Reading a nanobody interface with a rhodanese-like domain

A glutamate on a strand, near a tyrosine, gives this site its most distinctive feature: a negative charge beside a largely uncharged patch. The target is a rhodanese-like domain-containing protein from Flavobacteriaceae, and the binder was a nanobody. All structures and binding effects here came from computed models of the complex, not from measurements.

Target sequence: MSFLSSLFGINTKKNKAITSLNANQFKTAIATKNVQLLDVRTVSEFKSGHIKGAKNIDSFSSAFNSEIEKLDKQKAVYVYCKSGVRSKQSAKKLAAVGFTEIYNLKHGLLSYK

Starting nanobody: QVQLVESGGGPVEAGGSLRLSCAASGRTFNLLFMAWFRQAPGKEREFLSVLNLINGATSIADSVKGRFTMSRDPAKITVYLQMNGLKPEDTAVYYCAARELGFYGAYVREDGYGDWGQGTQVTVSS

In silico complex, binder last:
Amino acid sequence: MSFLSSLFGINTKKNKAITSLNANQFKTAIATKNVQLLDVRTVSEFKSGHIKGAKNIDSFSSAFNSEIEKLDKQKAVYVYCKSGVRSKQSAKKLAAVGFTEIYNLKHGLLSYK
Amino acid sequence: QVQLVESGGGPVEAGGSLRLSCAASGRTFNLLFMAWFRQAPGKEREFLSVLNLINGATSIADSVKGRFTMSRDPAKITVYLQMNGLKPEDTAVYYCAARELGFYGAYVREDGYGDWGQGTQVTVSS
């Protein structure tokens, strides 16, 4: 591999900080106390029903970045949405600001009972 | 309960290599992390490496990066610490640790783990 290839290569960064959990793993993980649990759906979706204990931070809100800066970056954060798409994108933003343990609900609430 | 058993320690000459193993047994289906720490005489336990059992990612402490690597047996819950270029300052008791899903704490700290092995002695002579 050439130096130029490395310099301009397309290296997709694997995000070590993000772990995608299935529904059973996610339930197990958040059943303990003192978890940072984020619902990144809209306020309307949140009010229609959400996982107990979740804090709503809409992933498309202009306040999203400022709200996640208020969280404890030294603690694990668990994120979910309806299908897993918004929460996976939100997890990348959390990693970018310094969270090192981020858990995403794979397939979102659609897979969650 | 998760039980952790380390092996592979012992005496080694400076510049040499050792591979430590840690086998996990018991209620292992909820394990998230397995990690290596070490404790030299008179010092606190030092984080060395962690392996995420769900996504396969590893992290290595800067102090041993390039010399130590962590891996796992794909067929069972056993992790390894390959230690190359050993120095007398690597002399320590090496501990395996495990953390289950939902456990509180940072993975670089000893209080981030609920299960610990008994340790295996590594002694590096000049």

Numbering runs sequentially along each chain, not by an antibody scheme. Target residues are labelled as such; all others belong to the binder. Initially, CDR1 touched target Y103, CDR2 lay along target K16 to T19, and CDR3 reached the glutamate, target E101, and the helix bearing target Q25 and A29. Each variant was built on, and compared with, the best design so far.

Variant 1. I54T and G102V changed a CDR2 residue resting on target T19 and a CDR3 glycine whose backbone hydrogen-bonded to target T32. Given these changes, the model expected greatly diminished binding. No reliable pose emerged. Threonine offers less nonpolar surface and valine may have crowded the loop, but neither effect was isolated.

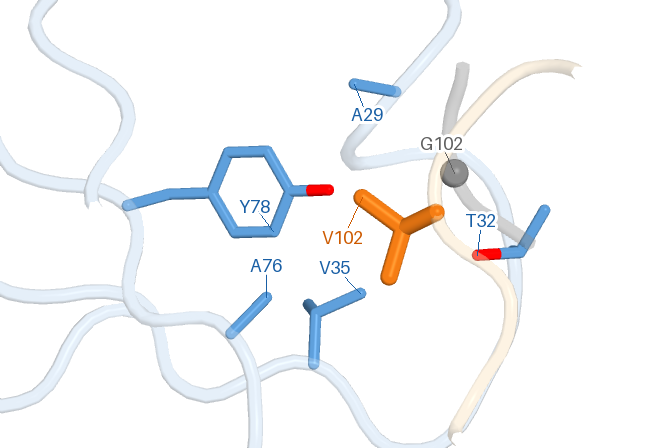
G102V laid onto the earlier pose near target A29, T32 and Y78, with the old side chain gray, the new one orange and target residues blue. These views use one predicted model apiece and draw its polar contacts as dashes; the discussion ignores those that don't recur across predictions.

Variant 2. N30D put a charge on a CDR1 residue that only grazed target T28. Applied to this binder, it was predicted to be detrimental. The aspartate still grazed that threonine, while the bond from G102 to target T32 disappeared. The local contacts did not explain the loss.

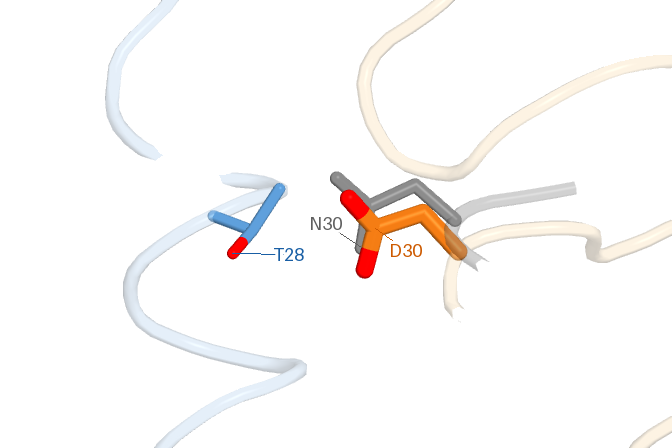
N30D beside target T28.

Variant 3. F33I, I54V and Y107V shrank three side chains. In CDR1, F33 brushed target E101 and Y103; I54 lay against target T19; and CDR3's Y107 met target E101 through packing and a backbone hydrogen bond. The complex seemed far more loosely bound in the prediction. Its arrangement was uncertain, perhaps because all three loops gave up surface.

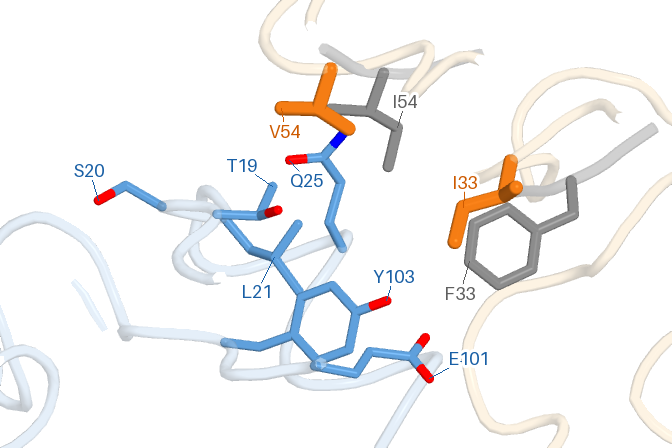
I54V and F33I near target T19, E101 and Y103.

Variant 4. F33K replaced the phenylalanine at the edge of target E101 and Y103. Given this change, the model expected improved binding. The lysine formed a salt bridge with target E101, which probably suited the carboxylate better than a glancing aromatic contact. This became the best design so far.

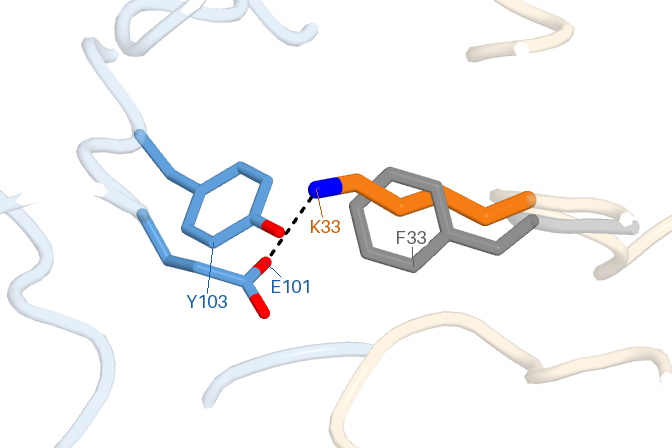
F33K beside target E101 and Y103.

Variant 5. N52Q, N55T and Y107D altered two CDR2 asparagines, hydrogen-bonded to target T19 and the target I18 backbone respectively, and the tyrosine lying against target E101. Together they were predicted to be highly detrimental. The model could not place the binder dependably. Hydrogen bonds need exact reach, so resizing the asparagines was one plausible cause.

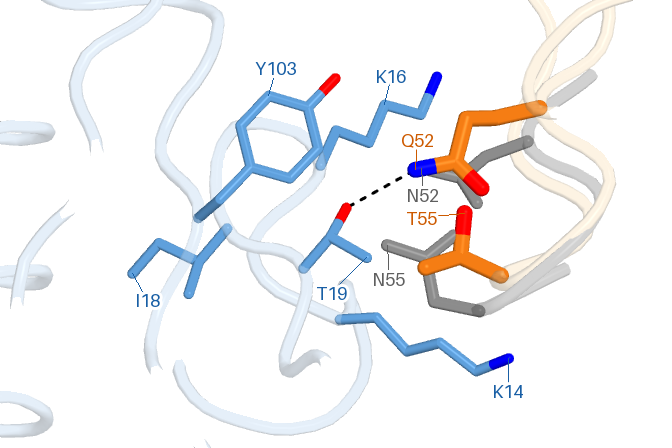
N55T and N52Q near target K16, I18 and T19.

Variant 6. I54L and L101P changed the contact with target T19 and the CDR3 leucine nestled against target L21, Q25 and A29. The modelled complex seemed much more loosely bound. No trustworthy pose remained. Proline shortens the nonpolar reach and constrains the backbone, although I54L may have contributed.

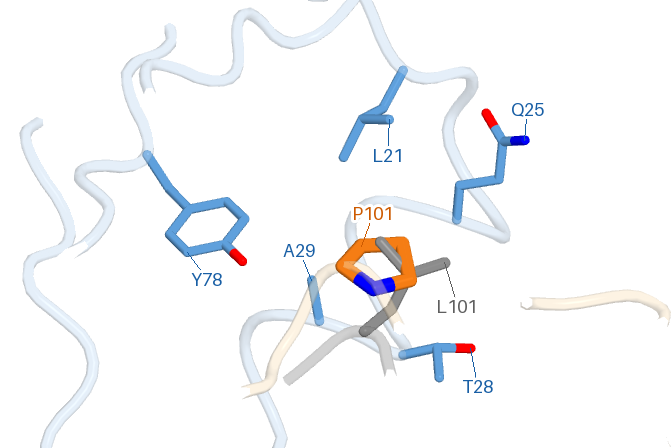
L101P near target L21, Q25 and A29.

Variant 7. I54L, L101S and Y107H changed those same two residues, plus the tyrosine against target E101. Given all three, the model expected sharply diminished binding. The docking was unresolved. A small, polar serine would cover target L21 poorly, but I54L again clouded the comparison.

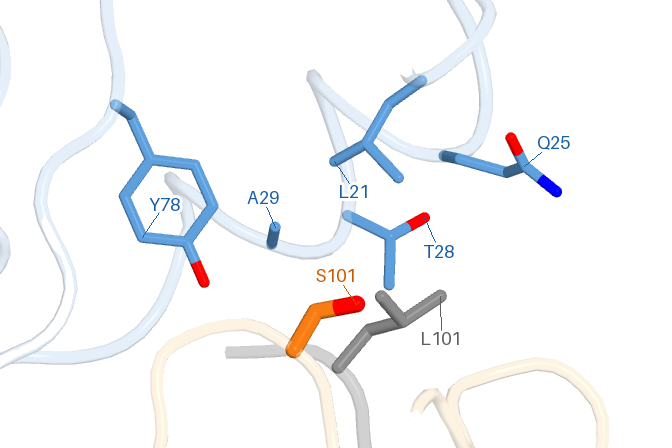
L101S near target L21, Q25 and A29.

Variant 8. A57P and G102L replaced a CDR2 alanine touching target K16 and the glycine bonded to target T32. The pair was predicted to be very detrimental. No clear binding mode was found. Either change could have distorted its loop, since proline restricts backbone angles and leucine needs more room than glycine.

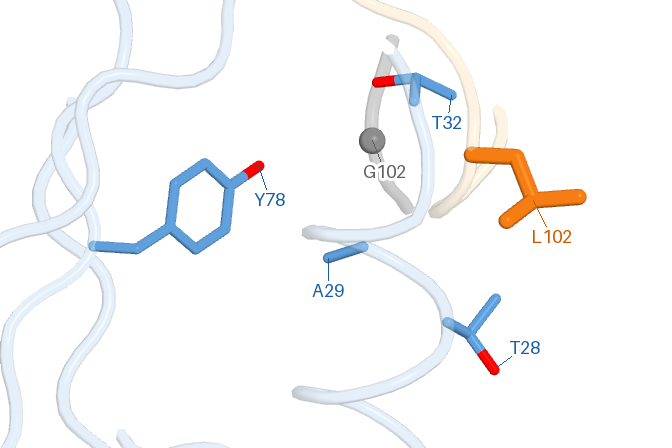
G102L near target T28, A29 and T32.

Variant 9. N52L and G102T altered the hydrogen-bond partners of target T19 and T32. With both, the complex seemed far looser in the model. Its pose was unreliable. Leucine cannot make asparagine's side-chain bond, and threonine may have fitted the glycine's place badly.

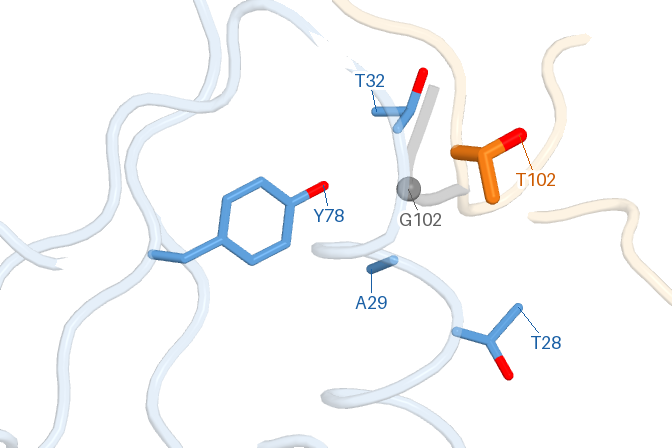
G102T near target T28, A29 and T32.

Variant 10. N55Y replaced the asparagine bonded to the backbone of target I18. Given this change alone, the model expected greatly diminished binding. It found no convincing pose, suggesting that a bulky ring could not substitute for a short amide against the target's main chain.

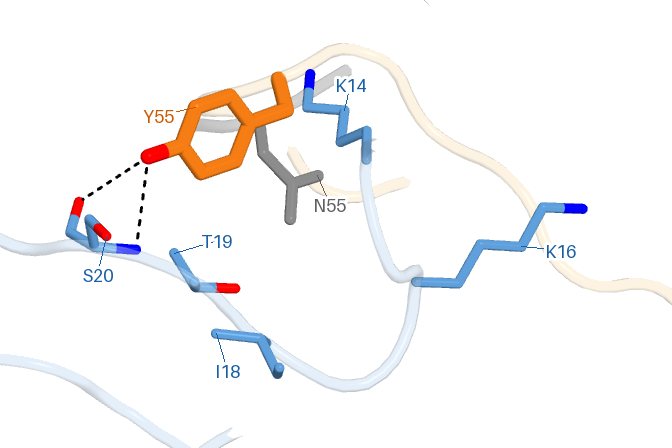
N55Y near target K16, I18 and T19.

Variant 11. E100Q, Y104D and G112V changed three CDR3 residues without persistent target contacts, though Y104 had touched target K75 in the starting design. They were predicted to be beneficial. D104 formed a salt bridge with target K75 and a hydrogen bond to the target A76 backbone, and Y107 regained a backbone bond to target E101. The aspartate was the likeliest contributor, since Q100 and V112 stayed off the target, but it was not tested alone. All three were carried forward.

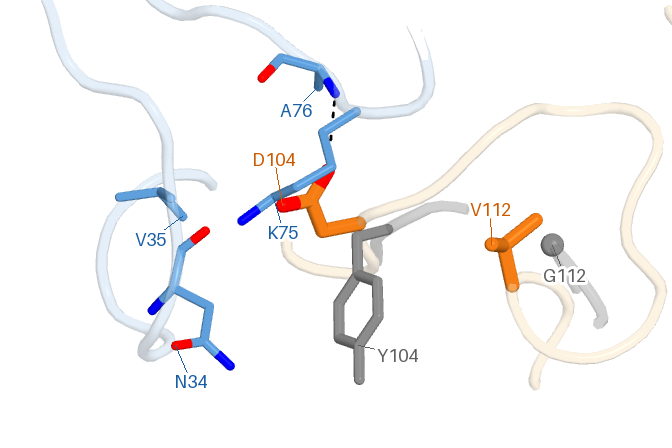
Y104D and G112V, with target V35, K75 and A76.

Variant 12. R99W, L101D and D104E altered CDR3's salt bridge to target E101, the leucine on target L21, and the aspartate paired with target K75. The predicted complex seemed much more loosely bound. No credible pose survived. Losing a charge pair while pushing a carboxylate toward a nonpolar patch could account for that.

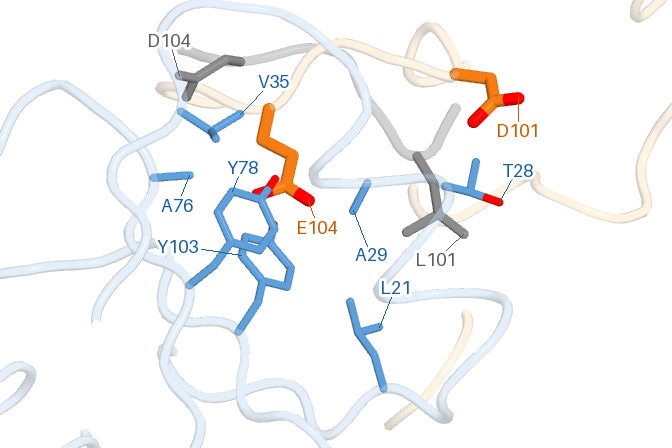
D104E and L101D laid onto the earlier pose near target L21, A76 and Y78.

Variant 13. R99K and D104W changed the salt-bridge partners of target E101 and K75. Given the pair, the model expected strongly diminished binding. K99 kept its bridge, whereas W104 traded the aspartate's contacts for a hydrogen bond to target T32 and packing on target V35. That exchange was the likelier cause.

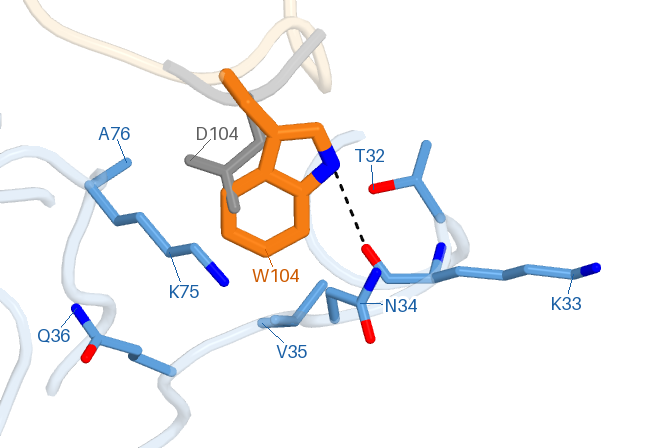
D104W near target T32, V35 and K75.

Variant 14. S59D and Y107D replaced a CDR2 serine with no lasting target contact and the tyrosine packed and backbone-bonded to target E101. They were predicted to be beneficial. Neither aspartate held a target contact. Instead, the G105 backbone bonded to target E101, D104 came near that like charge, and both the K33 bridge and the bond from G102 to target T32 vanished. CDR3 had apparently resettled, though these contacts did not readily explain the gain. Both changes were kept, and tolerance of Y107D here pointed toward the asparagine changes in variant 5.

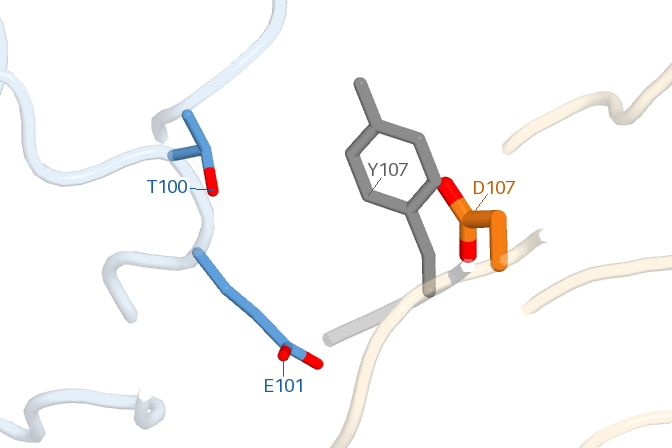
Y107D near target T100 and E101.

Variant 15. L101I and G105M changed the leucine on target L21, Q25 and A29 and the glycine bonded to target E101. The complex seemed far more loosely bound in the model. I101 no longer reached target L21, M105 merely skimmed target E101, and D104 left target A76 and Y78. These losses apparently outweighed the return of the K33 bridge and the G102 bond.

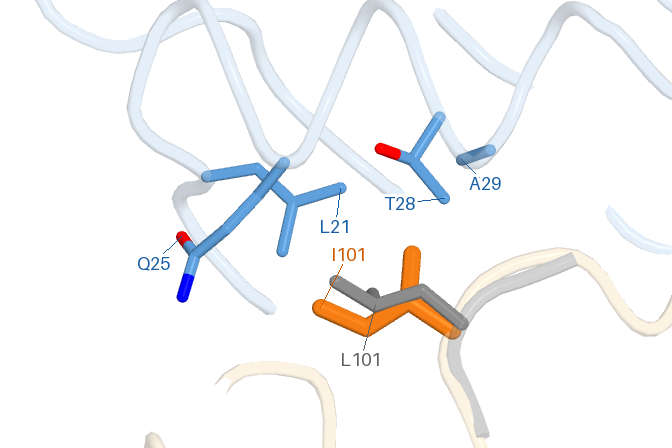
L101I beside target L21, Q25 and A29.

Variant 16. N55M and G102W replaced the asparagine now bonded to both target I18 and T19, and the glycine now only brushing target A29 and T32. Given these changes, the model expected much diminished binding. M55 leaned on target T19 without either bond, and W102 on target T28. D59 displaced A57 as the contact for target K16, L101 shifted from target L21 to T28, and D104 left target A76. The new packing was seemingly poor compensation.

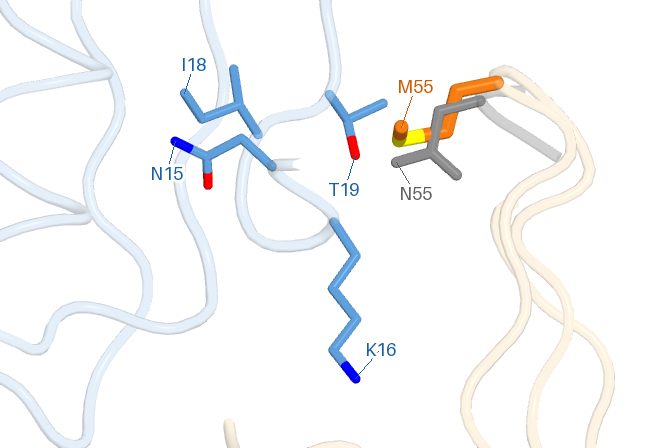
N55M near target K16, I18 and T19.

Variant 17. F29S, N30D and R99K changed a CDR1 residue without stable target contact, the asparagine grazing target T28, and the arginine paired with target E101. Together they were predicted to be roughly neutral, and were not kept. Contacts at all three positions stayed the same, suggesting that lysine could supply the charge at 99. The earlier cost of N30D was not evident in this combination.

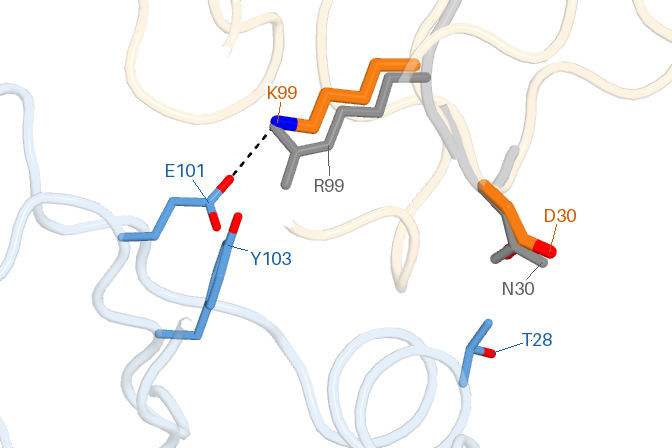
R99K and N30D near target T28, E101 and Y103.

Variant 18. F29S alone removed that CDR1 ring, which had no regular partner on the target. The modelled complex seemed about as tightly bound. Serine made no steady contact either, consistent with a position outside the interface, and the change was not kept.

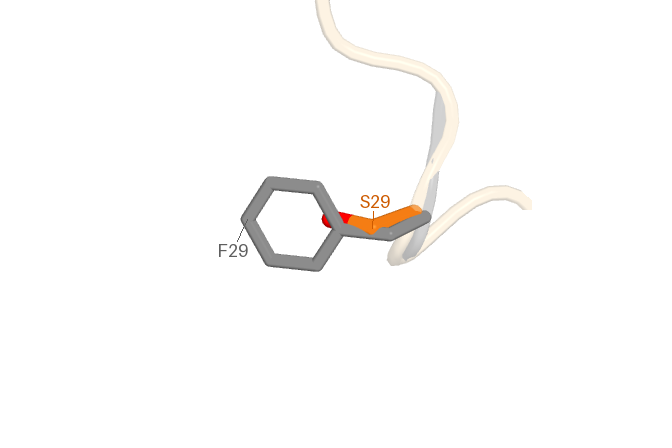
F29S, with no target residue close enough to draw.

Variant 19. G105H replaced the glycine whose backbone bonded to target E101. Given this change, the model expected diminished binding. Histidine only brushed target Q74 and E101, and D104 lost its contacts with target Y78. The K33 bridge returned, while D107 replaced D104 as the acid near target E101. As with methionine, a side chain here probably disturbed the loop's close approach.

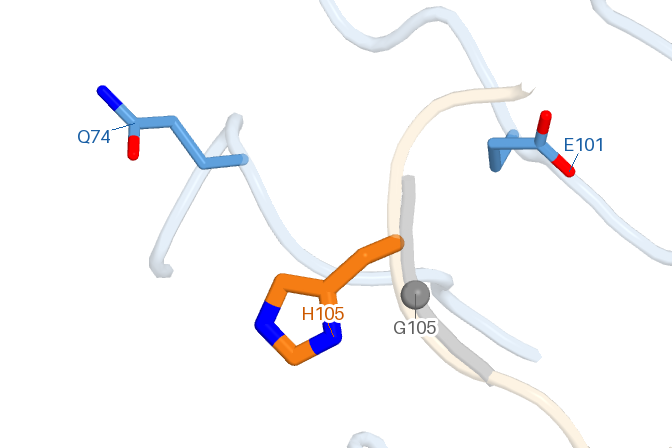
G105H near target Q74 and E101.

The best design overall was variant 14, carrying F33K, S59D, E100Q, Y104D, Y107D and G112V. It had a confidently modelled interface and was predicted to bind far better than the start.

Final nanobody: QVQLVESGGGPVEAGGSLRLSCAASGRTFNLLKMAWFRQAPGKEREFLSVLNLINGATDIADSVKGRFTMSRDPAKITVYLQMNGLKPEDTAVYYCAARQLGFDGADVREDVYGDWGQGTQVTVSS

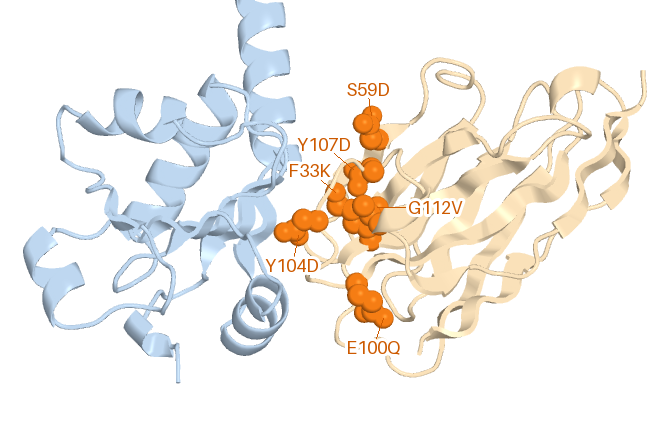
The final complex, with the target pale blue, the binder pale orange and side chains that differ from the start as orange spheres.

The predictions favored short amides at 52 and 55 for hydrogen bonds to target T19 and the target I18 backbone, with I54 packing alongside and A57 and T58 meeting target K16. They favored L32 against target Y103 and a leucine at 101 reaching target L21, Q25 and A29. Target E101 was served by a positive charge at 99 and the backbone of a glycine at 105; lysine at 33 helped when introduced, although its bridge did not persist. Aspartate suited 104, first beside target K75 and finally against target A76 and Y78.

The predictions argued against bulk at 55 and 105, and probably at 104. Every variant replacing I54, L101 or G102 was also predicted to bind far worse, but each carried other changes, so those warnings were less certain.